Lecture notes: redesigning an antibody Fv against 2-phospho-L-lactate transferase

The most distinctive feature of this site is a single aspartate, set in a loop among small and nonpolar neighbours and exposed backbone. An acidic group in such surroundings invites a positively charged partner. The target is a bacterial 2-phospho-L-lactate transferase, and the chain shown may be one domain of it. The binder is an antibody Fv, one heavy-chain and one light-chain variable domain. Every structure and every binding effect in these notes is computed, not measured at the bench, and none of it counts as experimental evidence.

Target sequence: MLGMRLVGLENARASEAVLTALDEADGVIFCPSNPFVSIGPILALPGVRERVAQTPTIAISPIIGGRALKGPAAKMMAEQGLEVSALGVAQHYAGLVDGFVLDEADVRLEEAVRALGMASLVTDSVMHNAADRKRLATEILSFMKTQWA

Starting binder sequence: VH: DVQLQESGPSLVKPSQTLSLTCSVTGDSIRRHAWSWIRKFPGNRLEYMGYVQNERTINYNPSLKSRISITRDTSKNQYYLDLNSVTTEDTATYYCANLGRDYWGQGTLVTVSA VL: DIVLTQSPATLSVTPGNSVSLSCRASQSVLTALHWYQQKSHESPRLLIKAASQRLSGIPSRFSGSGSGTDFTLSINSVETEDFGMYFCQQALETPYTFGGGTKLEIK

Predicted complex (target, then binder):
């Protein structure tokens, strides 16, 4: 199984190459980006959300221990009436996402994520450097292979 | 459209094993965790357990020595085995994916001599 | 196990009137609380997830509120199709548990 990460697009609509890549992918990984200003706009592009829904998809929580690692995600969640936690992010993705990655600080939320209809993975999801990013990516790909291959 | 359907015996004798199959169409059972829920006479619902994969399975502690939940991804089915049943196990059994609101129609299993 | 206590056990109501159903948890479940409807001879149907998020296709007369230990399902202007059993379910930790139910019946 190969994961595909959401990355910034050059314009507001998906290219044929992006749609074809989604059609051919074995899986999709949402990076720990802001669900509202990063992931949301990408999903809103024509054809993208439907293809993600048809492909095994795992999201990494951008909230750890009730705090966003960067940016205004926690404030935006509060403004929308969502619980400001990894659970609140999982609740936001419910119905689209098949798996969810929680940091060890949020292990108490693991079964609540499963109760939303998602597989869950608990690991050290803080990325201080390139080695952390590689370790996390390797763990997620291994989990996806075990769970969905 | 995702559909779940329970199959198995409607009558089981005390001390035997109750074995049920949930057949899933329209989604892969590999994608999520899949549950068994039962409803007793008198409208009491009980979570029995789930299977996410072969290494991640949860059982209600009240059933832990008697219950087994397994799956066969090649058939897109998952299974309930409940050992050493008594008349207290008479219930309607549902297979379900709770977070996605997928439910089978339920199958009544009576445990009787 | 987290015990969910639903009250009242039975609610008799004239169609057109509004009702509220209570679910209280023995310890905090955050917002991990779901509401189900079950009519006779049917499977449960999820109405509200995560305390307040109405599922697609559920009429707007249904709403959920609360967090922590106290939760409410409200039905504004009850219709005859709404009669049946209502269950809350905590989804914070295993074993997931259900309330004893509230029967909504015609007065």
């Amino acid at each position: 199984m190969l994961g595909m990460r959401l990355v910034g697009l050059e314009n507001a609509r998906a290219s044929e190459a992006v749609l074809t890549a989604l059609d051919e992918a074995d899986g999709v990984i949402f990076c720990p980006s802001n669900p509202f200003v990063s992931i949301g706009p990408i999903l809103a592009l024509p054809g993208v959300r439907e293809r993600v829904a048809q492909t095994p998809t795992i999201a990494i929580s951008p909230i750890i221990g009730g705090r966003a690692l960067k940016g205004p995600a926690a404030k935006m969640m509060a403004e929308q009436g969502l619980e400001v936690s990894a659970l609140g992010v999982a609740q936001h993705y419910a119905g689209l996402v098949d798996g969810f990655v929680l940091d060890e600080a949020d292990v108490r939320l693991e079964e609540a994520v499963r109760a939303l209809g998602m597989a869950s993975l608990v690991t050290d999801s803080v990325m201080h450097n390139a080695a952390d990013r590689k370790r996390l990516a390797t763990e997620i790909l291994s989990f996806m292979k075990t769970q969905w291959a | 459209d995702v559909q779940l359907q329970e199959s198995g015996p409607s009558l089981v004798k005390p001390s035997q094993t109750l074995s049920l199959t949930c057949s899933v169409t329209g989604d892969s059972i590999r994608r999520h965790a899949w549950s068994w829920i039962r409803k007793f006479p008198g409208n009491r619902l009980e979570y029995m357990g789930y299977v996410q994969n072969e290494r991640t399975i949860n059982y209600n502690p009240s059933l832990k020595s008697r219950i087994s939940i397994t799956r066969d991804t090649s058939k897109n089915q998952y299974y309930l085995d409940l050992n050493s049943v008594t008349t207290e196990d008479t219930a309607t059994y549902y297979c379900a994916n709770l977070g996605r609101d997928y439910w089978g129609q339920g199958t009544l299993v009576t445990v009787s001599a | 196990d987290i015990v969910l206590t639903q009250s009242p056990a039975t609610l008799s109501v004239t169609p057109g009137n509004s009702v509220s159903l209570s679910c209280r948890a023995s310890q905090s479940v955050l917002t991990a609380l779901h509401w189900y409807q079950q009519k006779s001879h049917e499977s449960p149907r999820l109405l509200i997830k995560a305390a307040s998020q109405r599922l697609s296709g559920i009429p707007s007369r249904f709403s959920g509120s609360g967090s922590g230990t106290d939760f409410t399902l409200s039905i504004n202007s009850v219709e005859t199709e709404d009669f049946g059993m209502y269950f809350c379910q905590q989804a914070l930790e295993t074993p997931y548990t259900f309330g004893g139910g509230t029967k909504l019946e015609i007065k």

Residues are numbered sequentially along each chain shown, not by an antibody numbering scheme. The aspartate is target Asp98. In the starting model it forms salt bridges with heavy-chain Arg31 in CDR-H1 and Arg100 in CDR-H3. Around it lie the target loops 53 to 56 and 94 to 98, the stretch from Glu111 to Ala119, and the C-terminal Gln147 and Trp148. The light chain covers Leu82, Glu83, Leu87 and Gln91, and reaches Glu111 and Ala115 through CDR-L3. Each mutant below is compared with the baseline, meaning the best design so far.

1. The first mutant is heavy-chain Gly99Leu + light-chain Leu30Ile. Gly99, in CDR-H3, pairs backbone to backbone with target Ala115. Leu30, in CDR-L1, only grazes target Glu83, Leu87, Arg108 and Leu109. The double mutant is predicted to show much weaker binding than the baseline, which stays as it was. The model settles on no dependable placement for either new side chain, so there are no new contacts to read. A likely factor is size, since leucine puts a bulky side chain where glycine has none, but the two changes are not separated here.

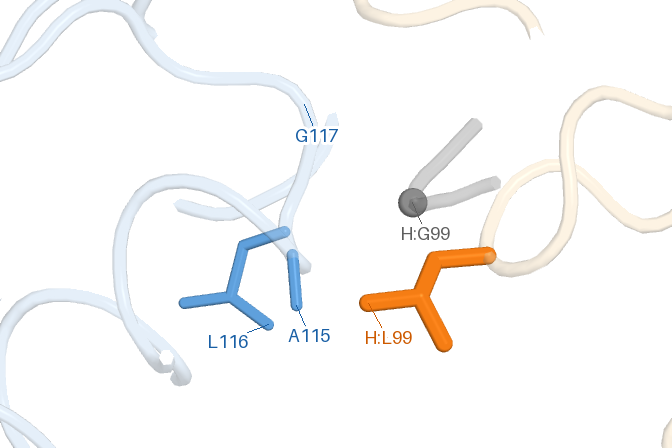
Heavy-chain Gly99Leu with target Ala115, Leu116 and Gly117; the old side chain is gray, the new one orange and the target residues blue. These views use one predicted model apiece and draw its polar contacts as dashes; the text goes by what most predictions agree on, which may be fewer bonds.

2. The next mutant is heavy-chain Ala33Gln + light-chain Tyr96Leu. Ala33, in CDR-H1, has no steady contact with the target. Tyr96, in CDR-L3, packs on target Glu111 and Ala115, and its side chain hydrogen-bonds to the backbone of Glu111. In our computational screen, this pair is predicted to strengthen binding, and it becomes the new baseline. Gln33 now hydrogen-bonds to the backbone of target Arg114 and Met118 and packs on Gly117, while Leu96 keeps only the packing on Ala115. The whole pose shifts: heavy-chain Arg31 gains the backbone of Gln54 and packing on Thr55 and Pro56, while heavy-chain Tyr50 loses its bond to Glu111. The gain plausibly owes something to a polar side chain meeting exposed backbone, though the two changes share the credit.

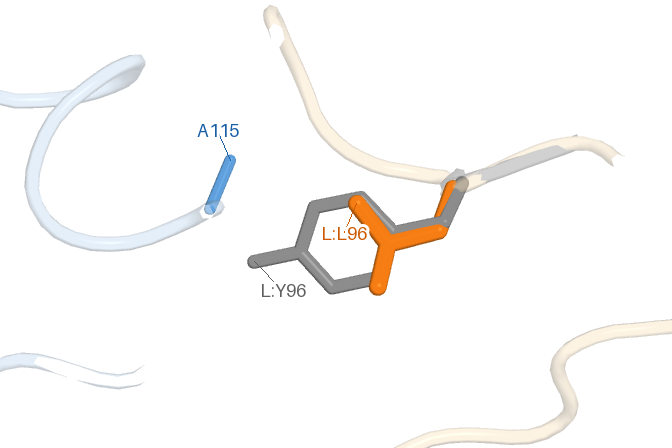
Light-chain Tyr96Leu beside target Ala115, with the old binder laid onto the new pose.

3. This mutant is heavy-chain Gln33Asn + Tyr50Phe + Asn53Asp. In the baseline, Gln33 holds the backbone of target Arg114 and Met118 and packs on Gly117. In CDR-H2, Tyr50 merely brushes Arg114, and Asn53 hydrogen-bonds to Gln147. Incorporating the three changes will, by prediction, reduce affinity severely, so the baseline is kept. Asn33 holds on to the Arg114 backbone and Gly117 but loses Met118. Phe50 still brushes Arg114, and Asp53 still bonds to Gln147. Further away, light-chain Lys49 lets go of the His92 backbone and light-chain Glu93 no longer packs on Glu111. Asparagine is shorter than glutamine, which may explain the lost bond, but the trial cannot say which change costs most.

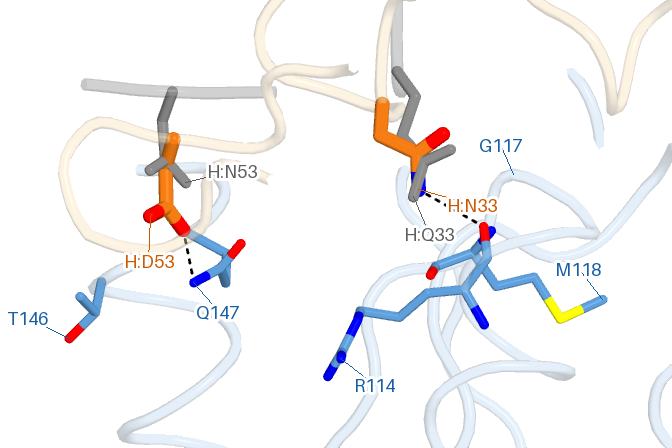
Heavy-chain Gln33Asn and Asn53Asp with target Arg114, Gly117, Met118, Thr146 and Gln147.

4. Here a single change, heavy-chain Gly99Thr, is tested. Since the pose shifted, Gly99 pairs backbone to backbone with target Gly95. The Gly99Thr mutant is predicted to show weaker binding than the baseline, which is retained. Thr99 packs on target Ala94 and Gly95 and hydrogen-bonds to the backbone of Leu116 and Gly117, but the backbone pairing with Gly95 is gone. More side-chain contact therefore does not mean a better prediction. The likely reason is that any added bulk at this close approach disturbs the backbone pairing.

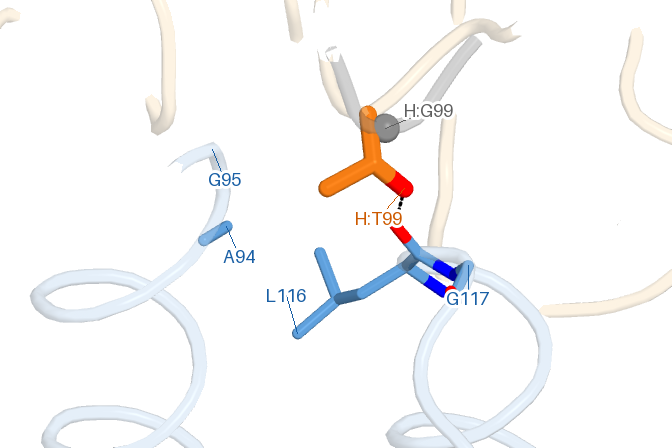
Heavy-chain Gly99Thr with target Ala94, Gly95, Leu116 and Gly117.

5. The change is light-chain Ala91Lys, in CDR-L3. Ala91 sits at the edge of contact with target Ala112, Ala115 and Leu116. In our computational screen, Ala91Lys is predicted to strengthen binding, and it is carried forward into the baseline. Lys91 packs on Ala115 and Leu116. The probable benefit is reach: the long, largely hydrocarbon stem of lysine can cover nonpolar surface that alanine is too short to cover.

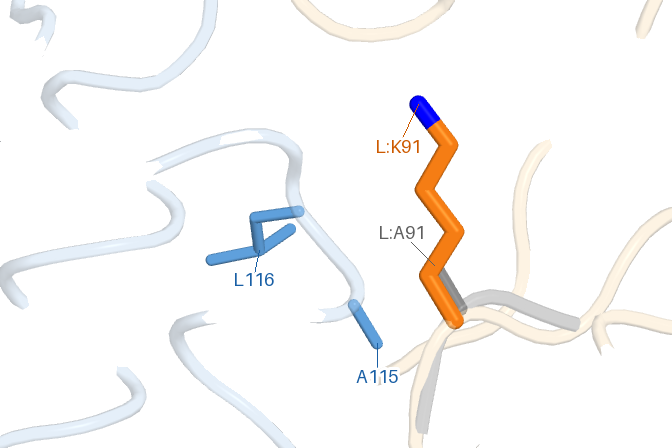
Light-chain Ala91Lys with target Ala115 and Leu116.

6. This mutant is heavy-chain Gln52Leu + light-chain Gln53Thr. Gln52, in CDR-H2, packs on target Ala119 and hydrogen-bonds to Gln147. Gln53, in CDR-L2, packs on Leu82. Incorporating both changes is expected to reduce affinity by a wide margin, and the baseline does not move. Leu52 still packs on Ala119 but has no bond to Gln147, Thr53 only skims Leu82, and the backbone of heavy-chain Arg31 picks up a hydrogen bond to Trp148. Leucine has no polar group to offer Gln147, which may account for part of the loss, with the share of Gln53Thr unknown.

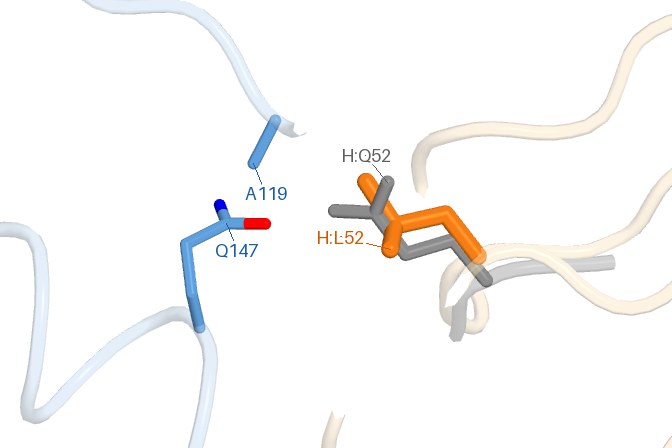
Heavy-chain Gln52Leu with target Ala119 and Gln147.

7. The change is heavy-chain Arg100Ser, in CDR-H3. Arg100 forms a salt bridge with target Asp98, hydrogen-bonds to the backbone of Ala53, Gly95 and Leu96, and packs on Gly95 and Leu96. The Arg100Ser mutant is predicted to show far weaker binding than the baseline, which remains in place. The model finds no reliable placement for Ser100. Serine is short and uncharged, so it cannot replace the salt bridge, and that is the most likely reason for the drop.

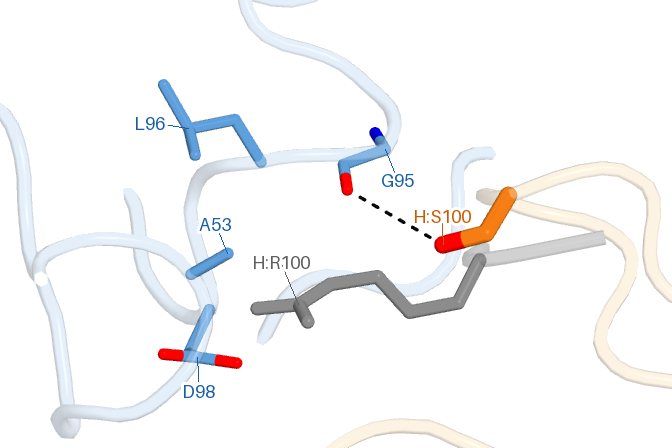
Heavy-chain Arg100Ser with target Ala53, Gly95, Leu96 and Asp98.

8. Three light-chain changes come together: Thr31Asn + Gln53Thr + Leu92Val. Thr31, in CDR-L1, packs on target Glu83 and hydrogen-bonds to Gln91. Gln53 packs on Leu82, and Leu92, in CDR-L3, lies lightly against Leu87, Glu111, Ala112 and Ala115. In our computational screen, this triple mutant is predicted to weaken binding greatly, so the baseline stands. Asn31 keeps Gln91 but loses the packing on Glu83, Thr53 hardly reaches Leu82, and Val92 no longer reaches Leu87. Threonine and valine are smaller than the residues they replace at 53 and 92, so thinner packing is a reasonable guess, without singling out one position.

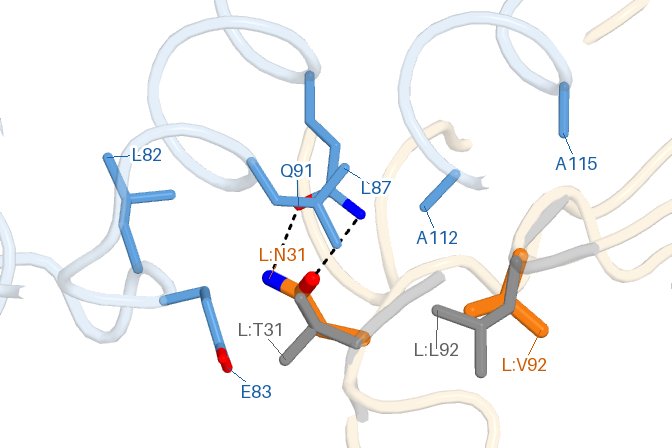
Light-chain Thr31Asn and Leu92Val with target Leu82, Glu83, Leu87, Gln91, Ala112 and Ala115.

9. This mutant is heavy-chain His32Phe + Gln33His + Gln52Glu. His32, in CDR-H1, hydrogen-bonds to target Asp98. Gln33 holds the backbone of Arg114 and Met118 and packs on Gly117, while Gln52 packs on Ala119 and bonds to Gln147. Incorporating the three changes will, the model suggests, cut affinity heavily, and the baseline is unchanged. Phe32 packs on Asp98, and His33 keeps both backbone bonds while also packing on Arg114. Glu52 forms a salt bridge with Arg114 but gives up Ala119 and Gln147. Heavy-chain Gly99 loses its pairing with Gly95, and light-chain Glu93 and Leu96 lose their packing. The new salt bridge apparently does not repay these losses, whichever change causes them.

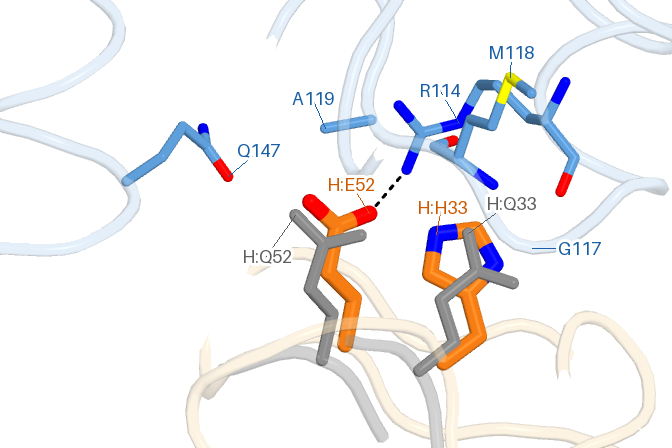
Heavy-chain Gln33His and Gln52Glu with target Arg114, Gly117, Met118, Ala119 and Gln147.

10. The pair is heavy-chain Tyr50Phe + Asn53Pro, both in CDR-H2. In the current baseline Tyr50 is only marginally in touch with target Arg114, and Asn53 with Gln147. The double mutant is predicted to show weaker binding than the baseline, which is kept. Phe50 has no steady contact, and Pro53 lies loosely near Gln147 and Trp148. Among the neighbours, Gln33 loses the Met118 backbone, Gln52 exchanges Gln147 for the Met118 backbone, the Arg31 backbone gains Trp148, and light-chain Glu93 leaves Glu111. The altered residues touch so little that their own contacts do not explain the result.

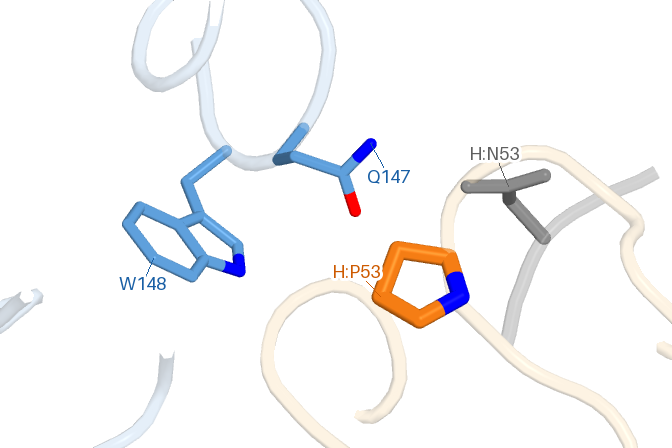
Heavy-chain Asn53Pro with target Gln147 and Trp148.

11. This mutant is heavy-chain His32Phe + Gln52Tyr + light-chain Lys91Ala, the last returning position 91 to its original residue. In the baseline, His32 bonds to target Asp98, Gln52 packs on Ala119 and bonds to Gln147, and Lys91 packs on Ala115 and Leu116. In our computational screen, the combination is predicted to leave binding about unchanged, so it does not replace the baseline. The pose shifts. Phe32 packs on Asp98, Gly117, Met118, Ala119 and Trp148. Tyr52 packs on Arg114 and Ala119 and hydrogen-bonds to the backbone of Ser120. Ala91 barely meets the target, and heavy-chain Arg31 moves from the 53 to 56 loop to Gln147 and Trp148. New aromatic packing may offset what is lost, but the three effects cannot be separated.

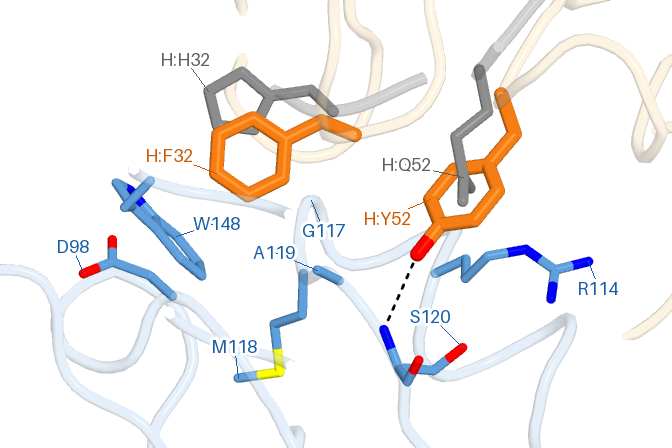
Heavy-chain His32Phe and Gln52Tyr with target Asp98, Arg114, Gly117, Met118, Ala119, Ser120 and Trp148, the old binder laid onto the new pose.

12. Now heavy-chain His32Phe is tested alone. His32 hydrogen-bonds to target Asp98. Incorporating His32Phe is not expected to alter affinity noticeably, and the baseline stays. Phe32 just skims Asp98. Gln33 loses the Met118 backbone, Gln52 loses Gln147 and light-chain Glu93 loses Glu111, while the Arg31 backbone gains Trp148. One plausible reading is that Asp98 can spare the histidine because two arginines still answer its charge.

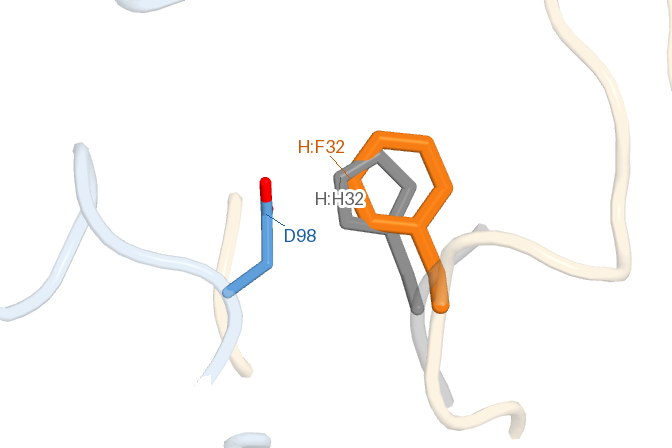
Heavy-chain His32Phe with target Asp98.

13. The change is light-chain Leu92Phe. Leu92 makes light contact with target Leu87, Glu111, Ala112 and Ala115. The Leu92Phe mutant is predicted to show much weaker binding than the baseline, which is retained. Phe92 packs on Ala112 but drops its other neighbours, and heavy-chain Arg31 adds packing on Gln54. The larger aromatic ring probably fits this spot poorly.

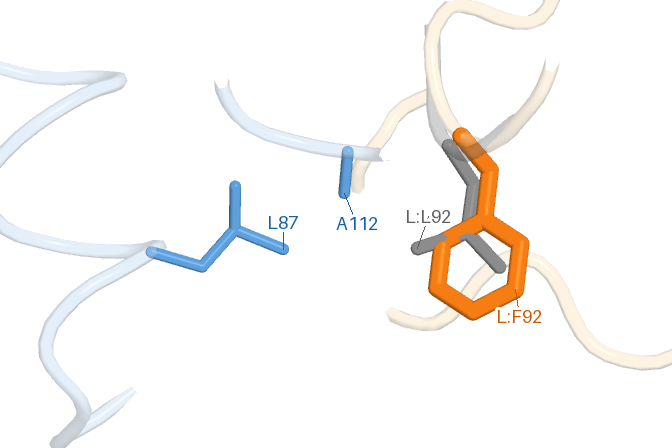
Light-chain Leu92Phe with target Leu87 and Ala112.

14. The change is light-chain Leu30Pro. Leu30 makes only passing contact with target Glu83 and Leu87. In our computational screen, Leu30Pro is predicted to weaken binding strongly, and the baseline holds. Pro30 has no placement the model can trust. Such slight contacts do not explain so large a drop; proline's rigidity may disturb the loop itself.

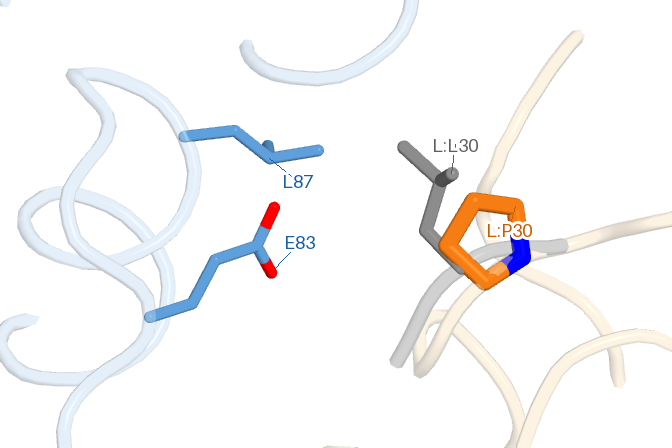
Light-chain Leu30Pro with target Glu83 and Leu87.

15. Heavy-chain Gln33Asn returns, this time alone. Gln33 hydrogen-bonds to the backbone of target Arg114 and Met118 and packs on Gly117. Incorporating Gln33Asn will, by prediction, reduce affinity sharply, so the baseline keeps its glutamine. Asn33 has no dependable placement. The likely reason is length: asparagine has the same polar group on a shorter side chain.

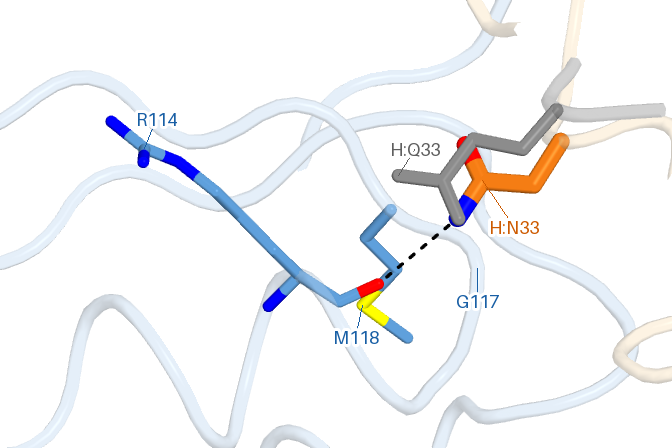
Heavy-chain Gln33Asn with target Arg114, Gly117 and Met118.

16. Three light-chain CDR-L3 changes are combined: Glu93Arg + Thr94Tyr + Leu96Gln. Glu93 packs on target Glu111, Thr94 bonds to Glu111 through both backbone and side chain, and Leu96 packs on Ala115. The triple mutant is predicted to show stronger binding than the baseline, and it becomes the new baseline. Arg93 only grazes Glu111, Tyr94 keeps the backbone bond and packs on Glu111, and Gln96 still packs on Ala115. Replacing a negative charge beside Glu111 with a positive one may help, but the three changes share the credit.

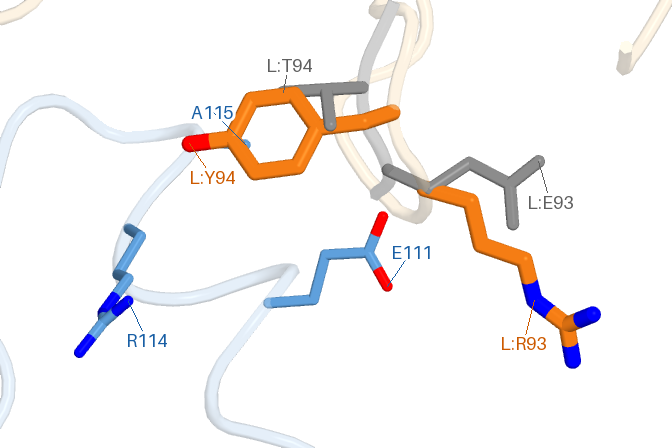
Light-chain Thr94Tyr and Glu93Arg with target Glu111, Arg114 and Ala115.

The series ends here, and this triple mutant is the best design overall. It is predicted to bind far better than the starting Fv, and it carries heavy-chain Ala33Gln with light-chain Ala91Lys, Glu93Arg, Thr94Tyr and Tyr96Gln.

Final binder sequence: VH: DVQLQESGPSLVKPSQTLSLTCSVTGDSIRRHQWSWIRKFPGNRLEYMGYVQNERTINYNPSLKSRISITRDTSKNQYYLDLNSVTTEDTATYYCANLGRDYWGQGTLVTVSA VL: DIVLTQSPATLSVTPGNSVSLSCRASQSVLTALHWYQQKSHESPRLLIKAASQRLSGIPSRFSGSGSGTDFTLSINSVETEDFGMYFCQQKLRYPQTFGGGTKLEIK

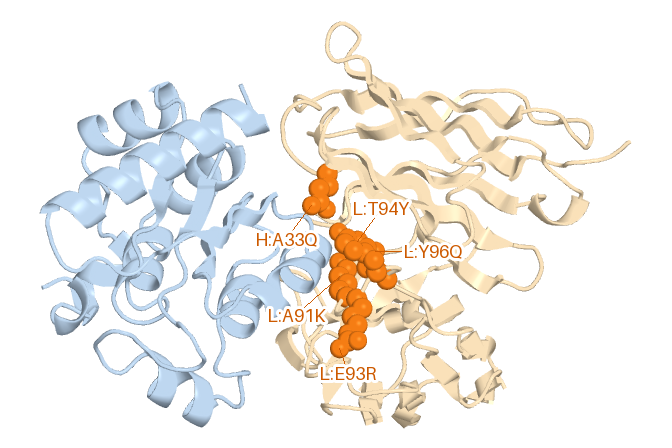
The whole final complex, target pale blue and binder pale orange, with the side chains that differ from the start as orange spheres.

What does this target want from a binder? The predictions favor positive charge facing target Asp98. Heavy-chain Arg100 is the clearest case, since serine there is costly; Arg31 makes a similar salt bridge but is never varied. Position 32 is more forgiving, with histidine and phenylalanine about equal.

Heavy-chain position 33 favors a polar side chain with the length of glutamine, able to reach the backbone of Arg114 and Met118. Asparagine is too short, and histidine appears only in a losing combination. Position 99 favors glycine, and added bulk is best avoided. At position 52, glutamine is the safe choice: leucine and glutamate appear only in mutants predicted to be much weaker, while tyrosine is tolerated in one combination. Positions 50 and 53 remain unresolved.

On the light chain, position 91 favors a long side chain such as lysine over Ala115 and Leu116, although one combination manages without it. Position 92 favors leucine; phenylalanine is costly, and valine fares badly in company. Position 30 also favors leucine, with proline clearly unfavorable. Keeping Thr31 and Gln53 is prudent, though neither is tested alone. Near Glu111 and Ala115, arginine, tyrosine and glutamine at positions 93, 94 and 96 work as a set, and their separate contributions are still open.